The binder covers one face of a helix in its target, where nonpolar side chains are flanked by positive charges, along with a stretch near the target's C-terminus. The target is UPF0102 protein E7016_06750 from Pseudomonadota, and the binder is a 63-residue minibinder. Every structure and outcome here is a computational prediction, with no experimental measurement behind it.

Target sequence: MKSYDSGKYAELMARIYFRIKGYRILKKNHKGRLKMPAGEVDFIATKNKTVIFVEVKKRQTITKARYAIKPAQQKRIINAAKLFIKQNPCFQNYNIRFDAVLVQFPFKIVHILNAWQE

Starting binder: MTEKERYFPGPVQQVINARGLLQKLSKSEQEEVLDLYVEVLEVLGMDKFIEEFKREFRRITAR

Folding the sequences together gives this model.
Amino acid sequence: MKSYDSGKYAELMARIYFRIKGYRILKKNHKGRLKMPAGEVDFIATKNKTVIFVEVKKRQTITKARYAIKPAQQKRIINAAKLFIKQNPCFQNYNIRFDAVLVQFPFKIVHILNAWQE
Amino acid sequence: MTEKERYFPGPVQQVINARGLLQKLSKSEQEEVLDLYVEVLEVLGMDKFIEEFKREFRRITAR
């Protein structure tokens, strides 16, 4: 059996989930090999005057009890958010939110809103 | 953190379950979602898709 790109699969499933929920995708990571220069988010979305920075995690097992984004990654994503707003002043009056999406192959998605804060 | 955890079924069942939400999207937004699902199928490949479809079908129909 040929393997498939499970990272790309997870990112696509998360973006489908967001689009179905009515979010617009503002920016996405180009490939998944390298994150955007301004940060390490998988994609950026918007809805209801809120800009959401989304990190997608592939998980073999999803449990609520022990999920966390490492503090160093949280800090990098917060810094990326500051740069994004500076570069896109049209969003300066929007609320900022940091979400995580956990994807367990093949079809399980857990969306954690406000997964971390500054 | 907020506790909103979402559980989504496989691609075909997702479309069926999301019909109402999808109908609220504009035509261009609906085409974008369709294109994303096409990308999912391209990433999986036909062999992997068939195996997962069989597994999901059997799971759904089990009593």
């Amino acid at each position: 059996m040929k393997s498939y790109d499970s990272g790309k699969y997870a990112e696509l499933m998360a973006r489908i989930y967001f689009r179905i929920k009515g979010y617009r995708i503002l920016k996405k990571n180009h490939k998944g090999r390298l994150k955007m220069p301004a940060g390490e988010v998988d994609f950026i979305a918007t809805k209801n005057k809120t800009v959401i920075f989304v990190e997608v995690k592939k998980r073999q097992t999803i449990t609520k009890a022990r999920y966390a984004i490492k503090p160093a990654q949280q800090k990098r994503i917060i810094n990326a958010a500051k740069l994004f707003i500076k570069q896109n002043p049209c969003f300066q009056n929007y609320n900022i939110r940091f979400d995580a999406v956990l994807v367990q192959f093949p079809f399980k998605i857990v969306h954690i809103l406000n997964a971390w804060q500054e | 953190m907020t506790e909103k955890e979402r559980y989504f079924p496989g691609p075909v069942q997702q479309v069926i379950n999301a019909r109402g939400l999808l109908q609220k999207l504009s035509k261009s937004e609906q085409e974008e979602v369709l294109d994303l699902y096409v990308e999912v199928l391209e990433v999986l490949g036909m062999d992997k898709f068939i195996e997962e479809f069989k597994r999901e079908f059997r799971r759904i129909t089990a009593r």

At the start, the binder's second helix lies along target L12, R15, I16 and R19. Its first helix reaches target Y17, I20 and residues 107 to 111, and its third meets target F105 and P106. Each mutant carries substitutions in the binder and is compared with the running best, initially this starting design.

Q: True or false: L36D would boost the binder's affinity for the target.

A: True, predicted affinity goes up, and L36D is carried forward. In the second helix, leucine rested against target R15 and I16. Aspartate touches target L12 and I16 and forms salt bridges with R15, R19 and K28 as the pose shifts. A negative charge probably suits this positive patch better than a hydrocarbon does.

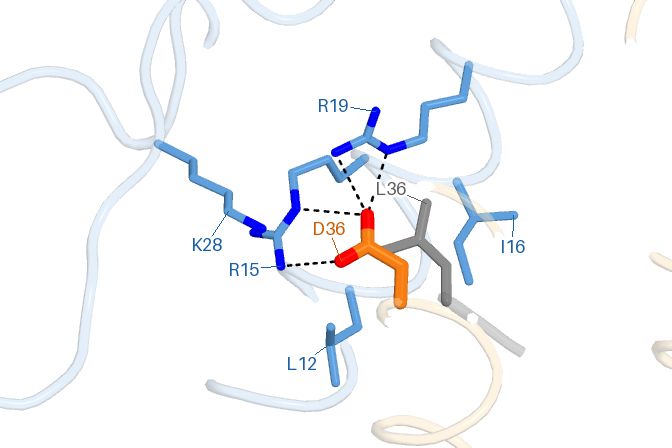
L36D, with the old side chain in gray, the new one in orange and target L12, R15, I16, R19 and K28 in blue. These views use one predicted model apiece and draw its polar contacts as dashes; the text goes by what most predictions agree on, which may be fewer bonds.

Q: Does R6Q sacrifice binding strength?

A: Yes, predicted strength is sacrificed, so R6 stays. This first-helix arginine lay against target Y17, near the like charge of K21, and made a backbone hydrogen bond with I109. Glutamine removes the charge and hydrogen-bonds to Y17, but the backbone bond disappears, which may outweigh those benefits.

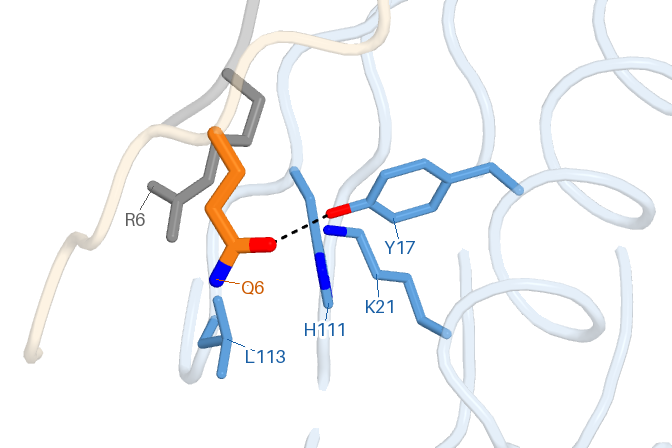
R6Q near target Y17, K21, H111 and L113, with the old binder laid onto the new pose.

Q: I need a binder at least as good as the running best. Does A18N clear that bar?

A: Yes, it is predicted to surpass it by a wide margin, and A18N is kept. Alanine and asparagine both touch target I20 from the first helix. Elsewhere, binder L21, E32 and L44 gain contact with target I20, R19 and Y4, respectively, while the binder's N-terminus loses backbone bonds to target H111 and L113. The contacts leave so large a gain unexplained.

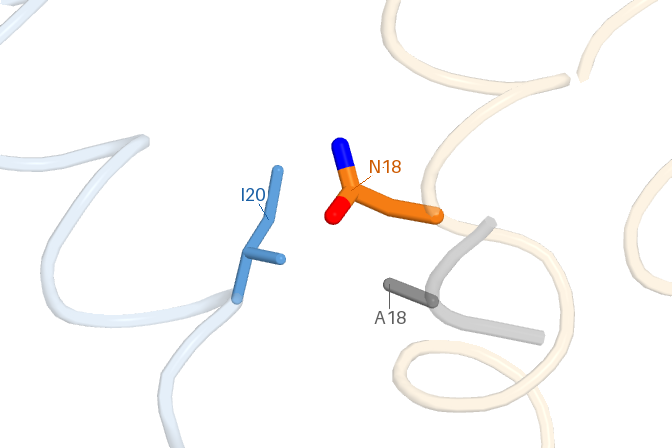
A18N beside target I20.

Q: Weaker or stronger: the binder with Y37F/V40P?

A: Much weaker in the prediction, and the pair is dropped. In the second helix, Y37 sat against target I16, and V40 against target Y9 and L12. The mutant cannot be placed reliably. Helix disruption by proline is a plausible cause, but its effect cannot be separated from losing the tyrosine hydroxyl.

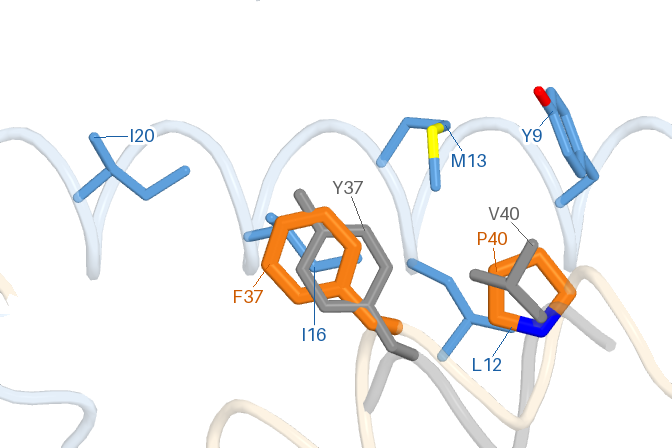
Y37F/V40P near target Y9, L12, M13, I16 and I20.

Q: True or false: E39H/V40L would raise affinity.

A: False; computed affinity falls sharply, and neither is kept. Binder E39 formed salt bridges with target K8 and R15, and both it and V40 touched target L12. No dependable pose emerges for the mutant. Losing the negative charge, crowding the site with leucine, or both could be responsible.

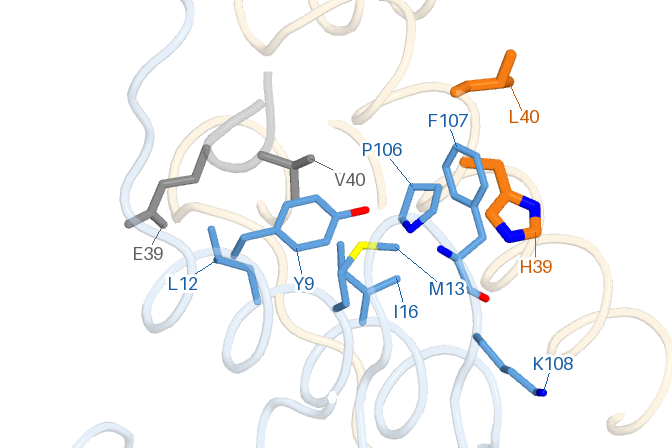
E39H/V40L laid onto the earlier design's pose, with target Y9, L12, M13, I16, P106, F107 and K108.

Q: Does E3K cost binding strength?

A: No, modelled strength is about the same, and the running best stands. Neither side chain makes lasting contact with the target from this N-terminal loop, which probably explains why reversing the charge matters so little.

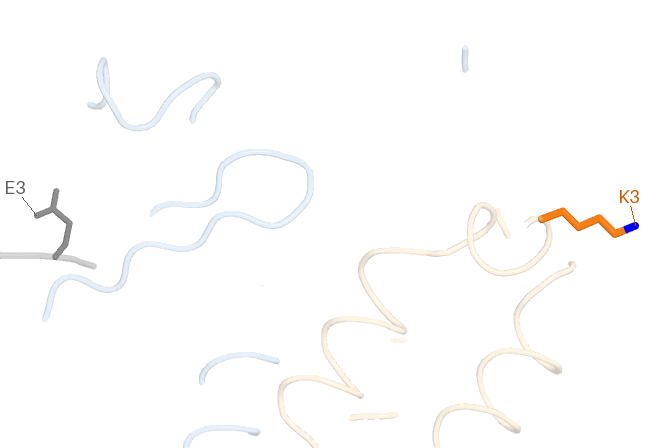
E3K, with the old binder laid onto the new pose and no target residue close enough to draw.

Q: Is the D36G mutant at least as good as the running best?

A: No, its predicted binding falls far short, so D36 stays. Aspartate paired with target R15 and R19 and contacted L12 and I16, whereas glycine only grazes I16. Binder E39 also loses its salt bridge to target R15. The missing charge pairs are a likely cause, and glycine may loosen the helix too.

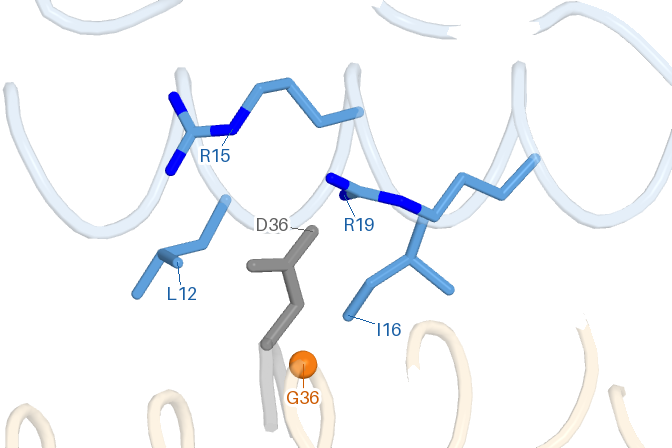
D36G facing target L12, R15, I16 and R19.

Q: Weaker or stronger: the binder with D36Q?

A: Far weaker, by prediction, and it is set aside. Glutamine is polar but longer and neutral, so it cannot reproduce the salt bridges to target R15 and R19. The model finds no convincing placement, suggesting that polarity alone is not enough here.

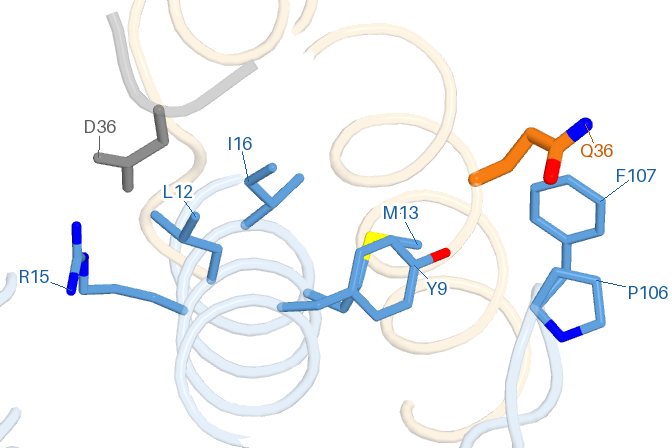
D36Q laid onto the earlier design's pose, with target Y9, L12, M13, R15, I16, P106 and F107.

Q: True or false: D36Y/E39Y would improve affinity.

A: False; expected affinity drops steeply, and the pair is discarded. The two acids paired with target K8, R15 and R19. In a different pose, binder Y36 lies among target Y4, Y9, M13, F105, P106 and F107 and hydrogen-bonds to the P106 backbone, while binder Y39 meets target M1, Y4 and F105. This aromatic packing apparently cannot make up for the lost arrangement.

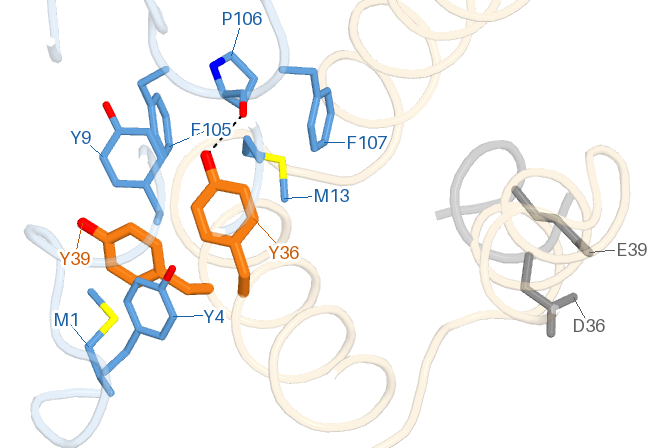
D36Y/E39Y with target M1, Y4, Y9, M13, F105, P106 and F107, the old binder laid onto the new pose.

Q: Does F8I/L21T give up binding strength?

A: Yes, a great deal of predicted strength is lost, and neither is kept. From the first helix, F8 touched target F107 and L21 touched target I20. The mutant's position is uncertain. Both replacements are smaller and beta-branched, which could weaken packing or the helix, but neither can be blamed individually.

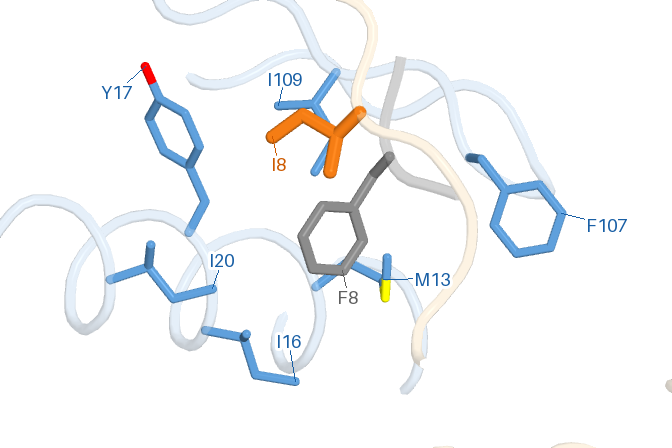
F8I near target M13, I16, Y17, I20, F107 and I109.

Q: I need to match or beat the running best. Does R6F do that?

A: No, it is predicted to fall well short, so R6 remains. In the running best, this arginine no longer has a stable target contact. Phenylalanine lies against target Y17 and K21 and makes a backbone bond with I109, and the binder's N-terminus regains bonds to target H111 and L113. However, binder E32, E39 and V43 lose interactions with target R19, R15 and K8, respectively. The new contacts may come at the second helix's expense.

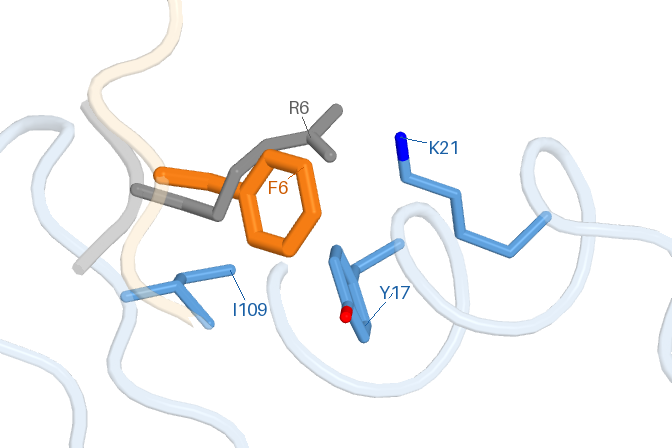
R6F beside target Y17, K21 and I109.

Q: Weaker or stronger: the binder with Y37H?

A: Much weaker as modelled, so Y37 stays. Tyrosine rested on target I16, and with histidine the binder has no reliable pose. A smaller, more polar ring is probably a poor partner for that isoleucine.

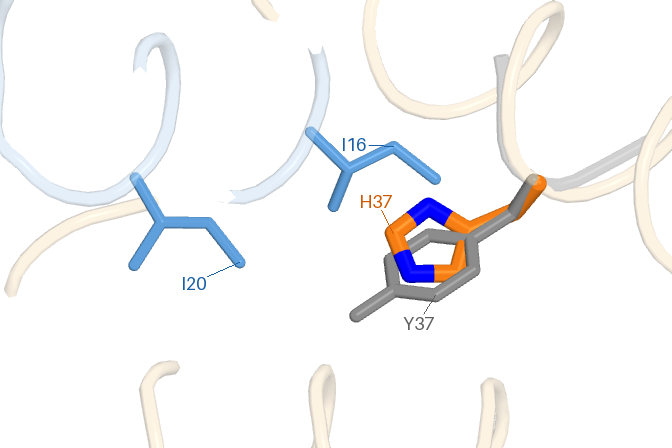
Y37H near target I16 and I20.

Q: True or false: R6G would increase affinity.

A: False; predicted affinity stays roughly level, and the running best is unchanged. Glycine makes a backbone bond with target I109 where arginine had no persistent contact. The arginine side chain thus seems dispensable in this design, although R6Q and R6F show that the replacement can matter.

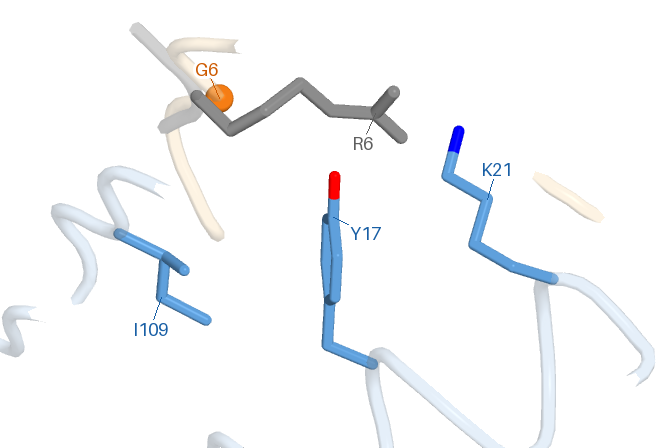
R6G beside target Y17, K21 and I109.

Q: Does V43I sacrifice binding strength?

A: Yes, computed strength drops heavily, so V43 stays. This second-helix valine touched target Y4 and K8, and isoleucine adds Y9. Meanwhile binder L44 trades target Y4 for F105, and binder E39 loses its salt bridge to target R15. The extra bulk may disturb a close fit.

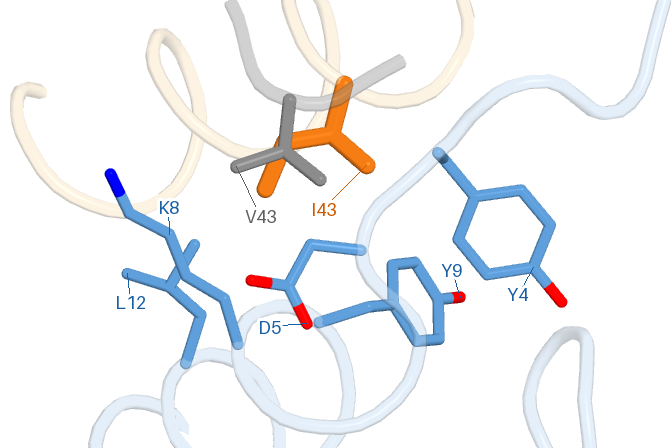
V43I among target Y4, D5, K8, Y9 and L12.

Q: Does K4F/P11F bind at least as well as the running best?

A: Yes, it is predicted to surpass it, and both are carried forward. Neither original residue held a steady target contact. The pose shifts, with binder F4 in the N-terminal loop meeting target K2, Y4 and F105, and binder F11 in the first helix meeting target Y9, M13 and F107. Binder Y7 also gains target F105 and P106. The rings plausibly help by covering this largely aromatic patch, though their separate contributions are unknown.

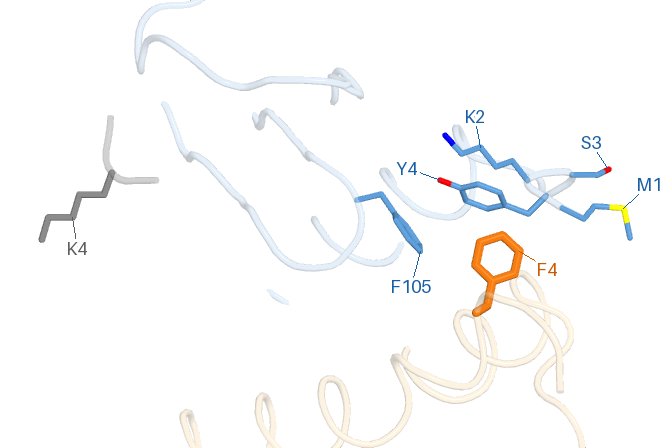
K4F with target M1, K2, S3, Y4 and F105, the old binder laid onto the new pose.

Q: Weaker or stronger: the binder with L21F?

A: Neither; predicted binding is about level, and L21 is retained. Phenylalanine keeps leucine's contact with target I20 and also reaches target K21. Either hydrophobic side chain appears to cover the isoleucine adequately.

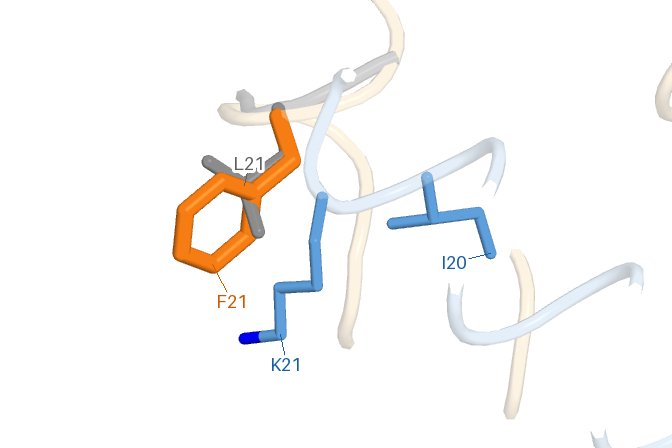
L21F beside target I20 and K21.

The best design overall carries K4F/P11F/A18N/L36D. It is predicted to bind far better than the start, with a confidently modelled interface.

Final binder: MTEFERYFPGFVQQVINNRGLLQKLSKSEQEEVLDDYVEVLEVLGMDKFIEEFKREFRRITAR

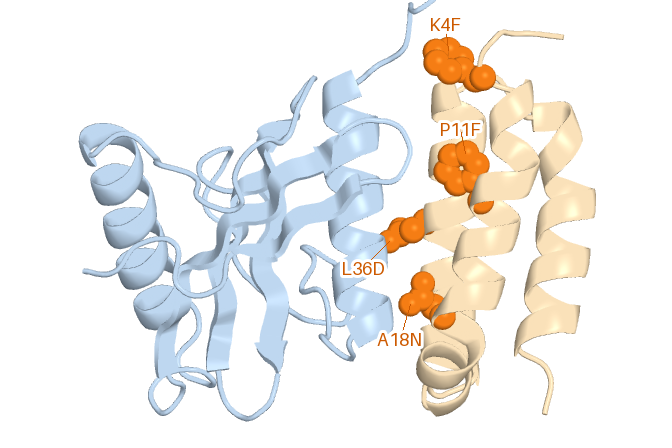
The final complex, with the target in pale blue, the binder in pale orange and side chains that differ from the start as orange spheres.

The predictions favor a binder whose second helix sets acids against the target's positive charges: D36 with target R15 and R19, E32 with target R19, and E39 with target K8. Aspartate at position 36 has the most direct support. Beside these acids, binder Y37 covers target I16, V40 covers target Y9, L12 and M13, and a compact V43 fits against target D5 and K8.

They also favor aromatic rings at binder positions 4 and 11, tested only together, which join binder Y7 and L44 over target Y4, Y9, M13 and F105 to F107. Near target I20, they prefer asparagine to alanine at binder position 18 and accept leucine or phenylalanine at 21.

The predictions argue against removing the charge at binder position 36, or placing histidine at 37, isoleucine at 43, or glutamine or phenylalanine at 6. Paired changes involving positions 39 and 40, or 8 and 21, also call for caution. Added contacts appear to be worth little when they unsettle the second helix.